# Shaping a helical minibinder to a mycobacterial monooxygenase

The most distinctive residue of this site was a glycine within a helix, where the missing side chain left room for a partner to approach the backbone. It belonged to the target, an antibiotic biosynthesis monooxygenase from Mycobacteriaceae, shown here as a sequence that may be one domain of the protein.

Target: MSSSVGLLVLLEAIRGKEQELSSFLSDSLESVVEEQGSSSWYAFRINQSQFGIYDTFAHESGRQAQLVGKVAETLGTRAEGLLASPPKIQPLEVLAFK

Starting minibinder, 94 residues: NKLSEEMEELRDIIRESMINGDEDKQEEIVKELKEFAKSLTEDPEYSISMLAFFLQLVIAFIEILISSGGDPEFVKSLEELKEEIEKYIEELEQ

Structure prediction before any mutation:
Amino acid sequence: MSSSVGLLVLLEAIRGKEQELSSFLSDSLESVVEEQGSSSWYAFRINQSQFGIYDTFAHESGRQAQLVGKVAETLGTRAEGLLASPPKIQPLEVLAFK
Amino acid sequence: NKLSEEMEELRDIIRESMINGDEDKQEEIVKELKEFAKSLTEDPEYSISMLAFFLQLVIAFIEILISSGGDPEFVKSLEELKEEIEKYIEELEQ
Repeated sequence: MSSSVGLLVLLEAIRGKEQELSSFLSDSLESVVEEQGSSSWYAFRINQSQFGIYDTFAHESGRQAQLVGKVAETLGTRAEGLLASPPKIQPLEVLAFK
Repeated sequence: NKLSEEMEELRDIIRESMINGDEDKQEEIVKELKEFAKSLTEDPEYSISMLAFFLQLVIAFIEILISSGGDPEFVKSLEELKEEIEKYIEELEQ
């Protein structure tokens, strides 16, 4: 199974909403598994208020589907009450994995 | 709901771009993306946060198309559209 492309999403939580964002990201795993588009999917926390998602895809079609999937839709609708700033959404090329 | 419909429109644009290899389709894709972004900016129901988020999704998709390569005029048109959207987002933050 090759993973040639990926997405890095960086999120900043509103002060006081850090646990809510953490729970949202943790709970999102079920939706991601059901969609079966990614080869790997990681939700992570960097520090108090900074979080992210890193996922990889075998095919471009999976990456593009993720951009308009359930997690993206939900983040968009909750951005005003959960995110302190617009997320950074960065497509990338996977150079190596194991 | 309205957000779900907007997301489906973006999905349709994405799906069409994956079929391409035709110069006429490439020009239509750029046009559809521009119309989609413009429609987001003109919708009074979107909060500034929602608008900025969806414009960031459009930018990410444009970057994917640019990185895929293709006709130089297609890539140039995508770069111009991306810059236009980025400038608009900066104006929103002021």

All structures and binding changes here were computational predictions, unconfirmed by measurement.

That glycine, Gly76, lay in a helical stretch of the target with Glu73, Leu75, Ala79 and Glu80. The site also took in a helix bearing Gln64, Leu67 and Val68, a loop with Pro86 and Pro87, and a strand with Ile89 and Pro91. The binder faced it mainly with helices 1 and 3. Each trial added mutations to the best design so far, called the baseline, and was compared with it.

## The Gly76 patch and its flanks

In trial 1, S17T/F53Q sharply reduced predicted target engagement. The binder's Ser17 had only grazed target Gln64, whereas its Phe53 had covered Ala72, Leu75, Gly76 and Pro87. The mutant could not be placed reliably on the target. A polar amide was probably a poor substitute for a ring on that nonpolar patch, although S17T may have contributed.

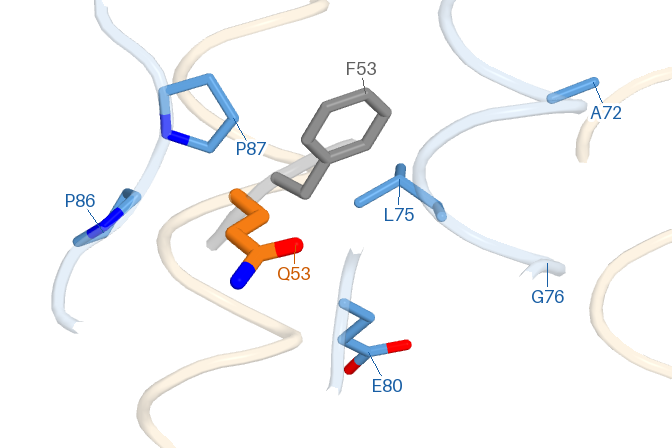
F53Q near target Ala72, Leu75, Gly76 and Pro87, with the old side chain gray, the new one orange and target residues blue. Throughout, dashed lines are the polar contacts of just the one model drawn; only those that persist from model to model count as bonds in the text.

As for I14V/I64M in trial 2, the binder was predicted to bind better, and this became the baseline. In helix 1, Val14 kept the contacts isoleucine had made with target Gln64 and Val68. In helix 3, Met64 retained target Arg63 and Pro91 while trading Glu60 for Gln64 and Leu67. The longer, flexible methionine plausibly fitted better between the target's helix and strand, but neither mutation was tried alone.

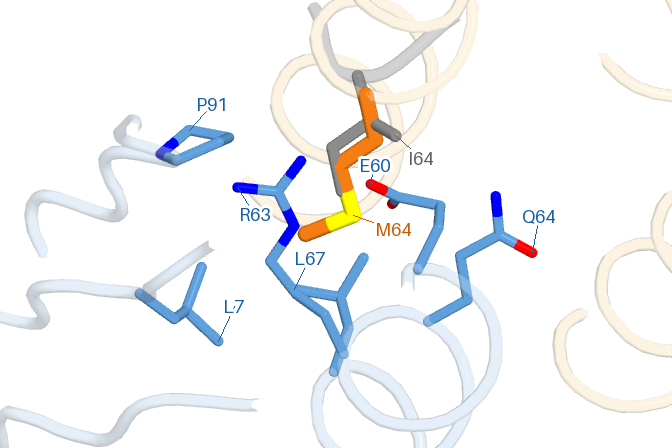
I64M among target Glu60, Arg63, Gln64, Leu67 and Pro91.

The trial 3 mutant, L3F/S49I, showed greatly diminished binding in the model. Binder Leu3 had rested on target Gly76 and Thr77, while Phe3 only brushed Leu67 and Glu73. Binder Ser49 had skimmed Glu80, while Ile49 reached Leu83, Ser85 and Pro86. The whole binder shifted, with its Met7 leaving Ala72 and Glu73 and its Leu10 leaving Val68. Added bulk apparently disturbed the seating of helix 1.

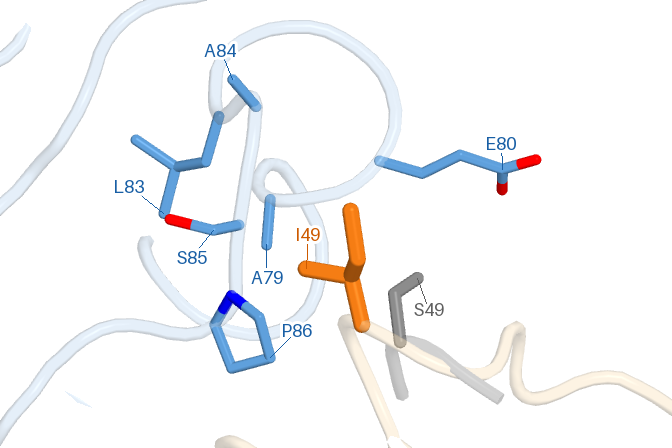
S49I beside target Glu80, Leu83, Ser85 and Pro86.

## Val68, Glu73 and the Pro91 strand

The predicted consequence of R11A/E63D in trial 4 was weakened binding. Binder Arg11 had lain against target Val68, donated a hydrogen bond to its backbone and formed a salt bridge with Glu73. Alanine kept only the nonpolar contact. Binder Asp63 still met Pro91, as glutamate had, so the lost polar bonds were the likelier cause.

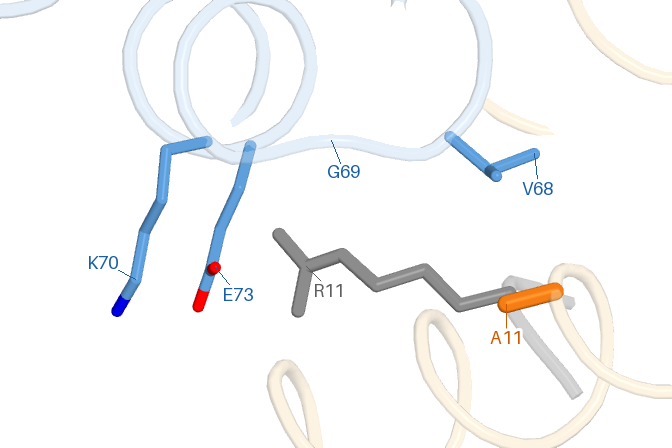
R11A near target Val68, Lys70 and Glu73.

Trial 5, M7Y/F53N, left computed engagement far below the baseline. Binder Met7 had fitted against target Val68, Ala72 and Glu73, and Phe53 against Gly76 and Pro87. No trustworthy arrangement emerged for the mutant. A rigid tyrosine may have crowded the first spot, and a short, polar asparagine may have left the second uncovered.

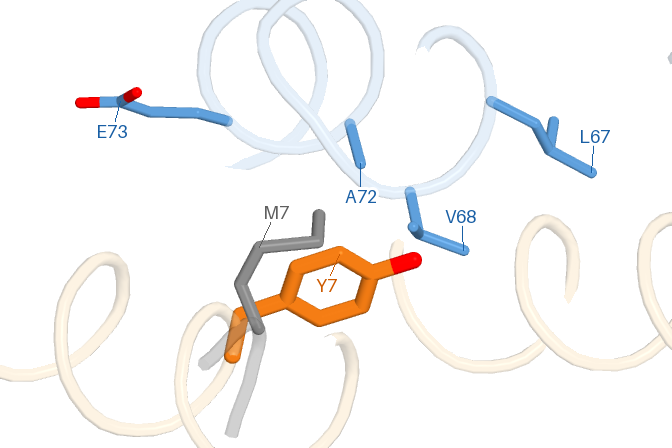
M7Y beside target Val68, Ala72 and Glu73.

With E63K/L65V in trial 6, the binder was expected to bind worse. Its Lys63 touched target Pro91 just as glutamate had, while Val65 gave up leucine's faint contact with target Gln64. Elsewhere, binder Met7 lost Ala72 and binder Ala60 lost Pro91. These small differences did not clearly explain the decline.

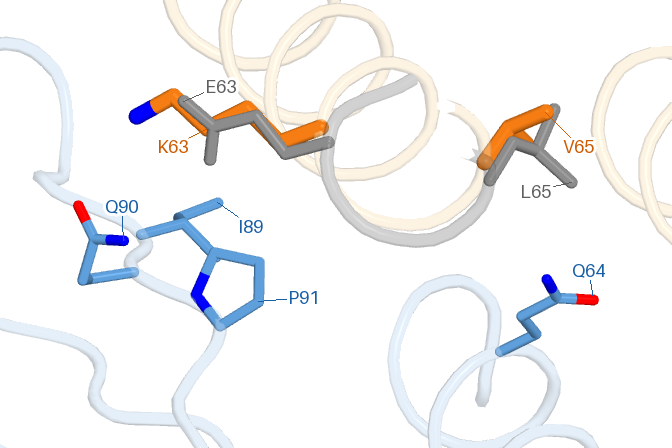
E63K and L65V with target Gln64, Gln90 and Pro91.

For the trial 7 mutant, V14P/A60Q, predicted binding was severely diminished, and the modelled complex was too uncertain to read. Binder Val14 had touched target Gln64 and Val68, and binder Ala60 had nestled against Leu67, Ile89 and Pro91. Proline lacks the backbone NH needed for helical hydrogen bonding, and glutamine put a long polar chain where a methyl had sat. Either could have spoiled the fit.

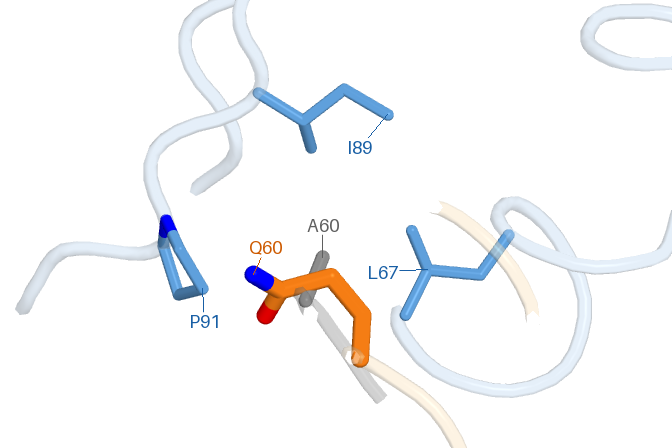
A60Q facing target Leu67, Ile89 and Pro91.

In trial 8, M7R/S47L led to much weaker modelled binding. Binder Arg7 gave up methionine's nonpolar contacts with target Val68 and Ala72, but bonded to the Val68 backbone and paired with Glu73. Meanwhile, binder Arg11 lost its own bond to that backbone and Ser4 lost its bond to Glu73, suggesting that the new arginine had merely displaced existing partners. In the binder's loop, Leu47 could not reproduce serine's hydrogen bond to Glu80, although Ser49 picked one up.

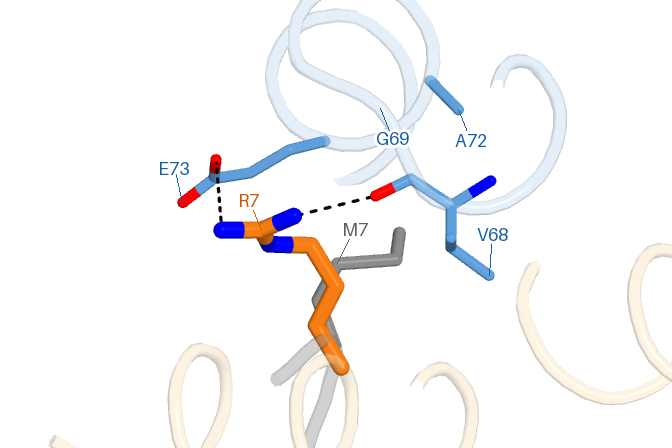
M7R beside target Val68, Ala72 and Glu73.

## The middle of the site, from Leu67 to Pro87

The effect of L3F/F53L in trial 9 was a large fall in predicted engagement. Binder Leu3 had contacted target Gly76 and Thr77, and Phe53 had contacted Gly76 and Pro87, but the mutant found no dependable placement. Leucine preserved hydrophobicity at position 53 without the ring's flat face. That may have mattered, though L3F had also been part of an earlier large decline.

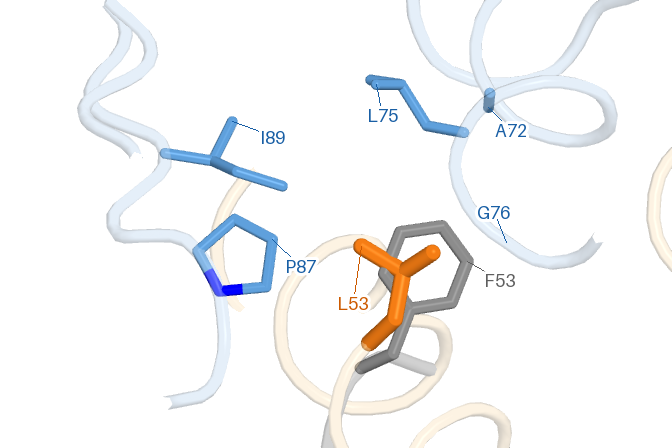
F53L over target Leu75, Gly76 and Pro87.

As for S4G/L57V in trial 10, the binder came out worse in the prediction. Its Gly4 could not make serine's hydrogen bond to target Glu73, and the Arg11 salt bridge to that glutamate also disappeared. Binder Val57 scarcely reached Leu67 and Ile89, which leucine had contacted well. Valine may have been too short, and glycine may have loosened the start of helix 1.

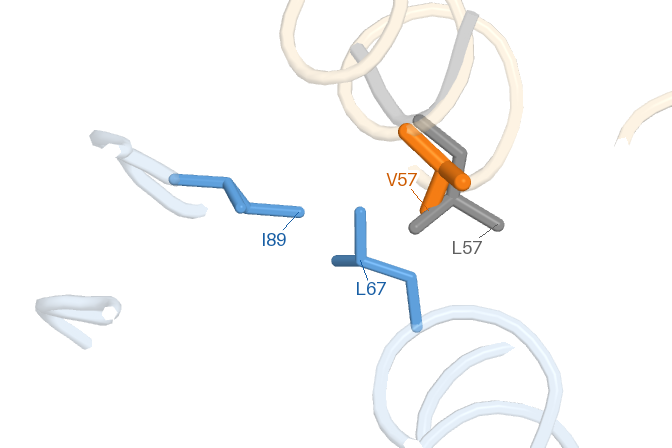
L57V opposite target Leu67 and Ile89.

Trial 11's mutant, Y46L/L57I, had enhanced predicted binding and became the baseline. Binder loop position 46 made no lasting target contact with either side chain. Ile57 gave up Ile89 but, unlike valine, stayed against Leu67. Nearby, binder Phe53 gained Leu75, Ser49 gained Ala79 and Ser47 drew against Glu80. Helix 3 may have settled more favorably, though the Leu75 contact had also appeared in poorer designs and an indirect effect of Y46L remained possible.

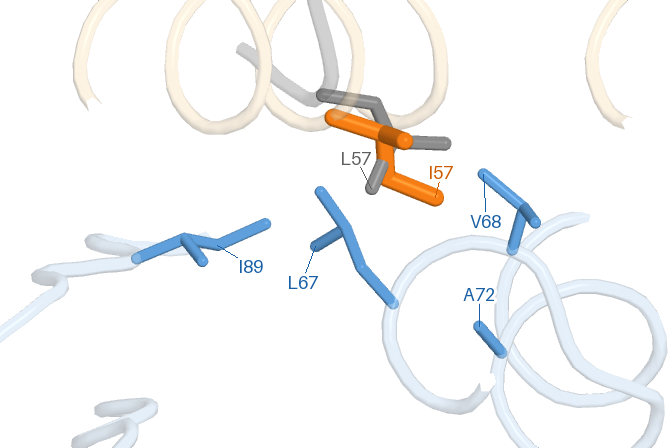
L57I among target Leu67, Val68, Ala72 and Ile89.

The computed consequence of L10M/F53L in trial 12 was greatly weakened binding. Binder Met10 touched target Val68 as leucine had. Phe53, however, had by now spanned Leu75, Gly76, Ala79, Leu83 and Pro87, and Leu53 kept only Pro87. Binder Ser47 and Ser49 also lost contact with Glu80 and Ala79, respectively. The uncovered patch was the most likely explanation.

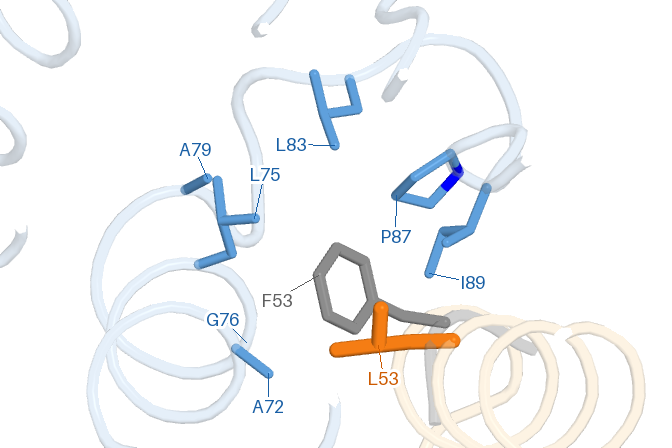
F53L with target Leu75, Gly76, Ala79, Leu83 and Pro87.

Trial 13, R11Y/F53L, cut predicted engagement steeply. Binder Tyr11 lay against target Gln64 and Val68 but made neither arginine's backbone hydrogen bond nor its Glu73 salt bridge. Leu53 reached only Leu75 and Pro87. F53L was never tried alone, but its poor showing with three different partners suggested that hydrophobicity was not enough over Gly76.

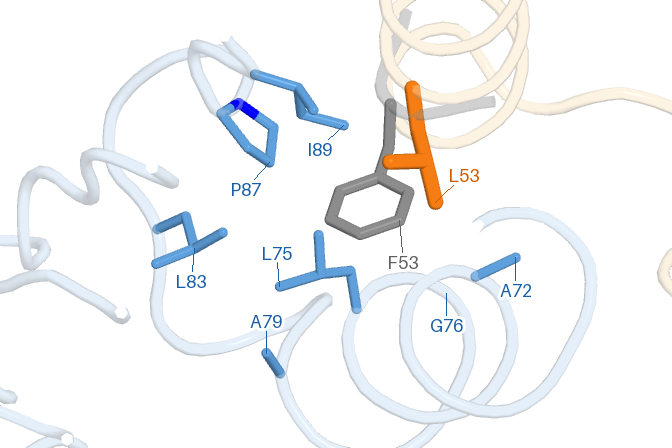
F53L beside target Ala72, Leu75, Gly76 and Pro87.

## The proline loop and the rim near Thr77

With S4R/A52Y in trial 14, the binder was modelled as binding far worse. Its Arg4 only skimmed target Glu73, as Ser4 had in this baseline, and formed no salt bridge. Tyr52 met Pro86 just as alanine had. Binder Phe54 lost Glu73 and Gly76, and Phe53 exchanged Ala79 for Ala72, so the large tyrosine may have nudged helix 3 out of place.

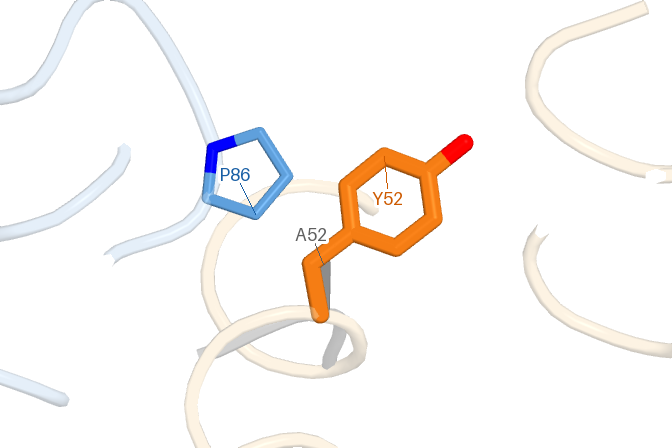
A52Y next to target Pro86.

In the trial 15 mutant, Q56M/E93M, computed binding was enhanced, making it the baseline. The contacts were unchanged, with binder position 56 on target Pro87 and position 93, in helix 4, on Pro86. The gain may instead have come from chemistry, since methionine suits a nonpolar proline ring better than an amide or carboxylate does. The two contributions could not be separated.

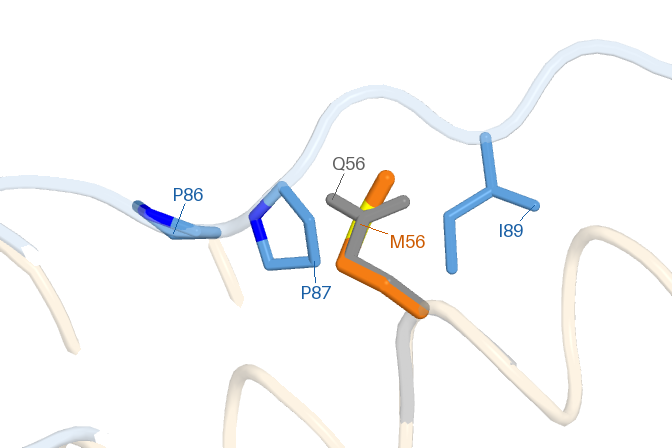
Q56M near target Pro86, Pro87 and Ile89.

Trial 16, L3F/M7L, resulted in weaker predicted binding. Binder Phe3 added target Glu73 and Gly76 to leucine's Thr77 contact, and Leu7 kept methionine's contacts with Val68 and Glu73. However, binder Val14 lost Val68, Ser47 lost its close fit to Glu80 and Phe53 lost Ala79. The ring's local gains seemed to come at a cost elsewhere, though M7L could have shared responsibility.

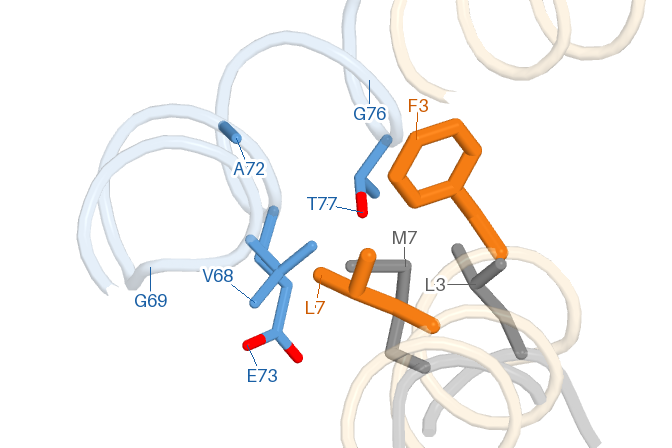
M7L and L3F along target Val68, Glu73, Gly76 and Thr77.

In trial 17, S49W/I57M markedly reduced modelled engagement. Binder Trp49 kept serine's contacts with target Ala79 and Glu80 and spread onto Leu83, Ser85, Pro86 and Pro87. Met57 added Val68 to isoleucine's Leu67 contact. Yet binder Phe53 lost Leu75 and Ala79, suggesting that the extra bulk had pushed this ring off part of its patch.

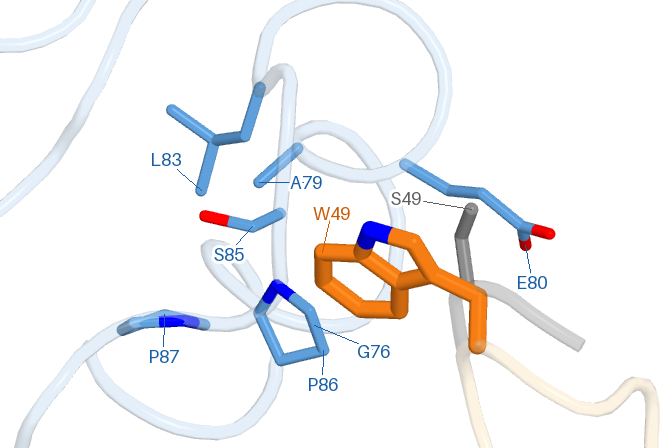
S49W among target Ala79, Glu80, Leu83, Pro86 and Pro87.

## The whole interface

The best design was the trial 15 baseline, carrying I14V/Y46L/Q56M/L57I/I64M/E93M. It was predicted to bind far better than the starting design, with a confidently modelled interface.

Final sequence: NKLSEEMEELRDIVRESMINGDEDKQEEIVKELKEFAKSLTEDPELSISMLAFFLMIVIAFIEMLISSGGDPEFVKSLEELKEEIEKYIEELMQ

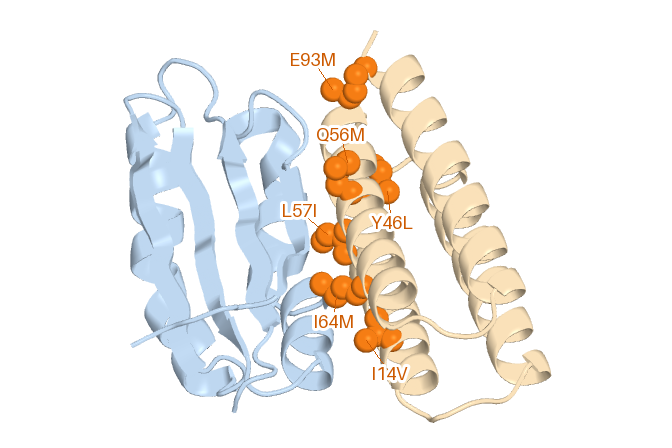
The final complex, with the target pale blue, the binder pale orange and side chains that differ from the start shown as orange spheres.

Because mutations came in pairs, the preferences at single positions remained inferences. The predictions most consistently favored phenylalanine at binder position 53, covering target Gly76 and the surrounding Leu75, Ala79, Leu83 and Pro87. In helix 1, they favored Arg11 for the target's Val68 backbone and Glu73, with Met7, Leu10 and Val14 gathered around Val68.

The rest of the modelled interface favored moderate nonpolar side chains on the binder: Ile57 against target Leu67, Met64 between Leu67 and Pro91, and Met56 and Met93 against Pro87 and Pro86. Small residues suited binder positions 49, 52 and 60, and Ser47 supplied a hydrogen bond to target Glu80.

The predictions argued against polar or aliphatic replacements for Phe53, removing Arg11 or adding a competing arginine at position 7, and putting proline within helix 1. They also disfavored extra bulk at binder positions 3, 49, 52 and 60, even where it touched more of the target.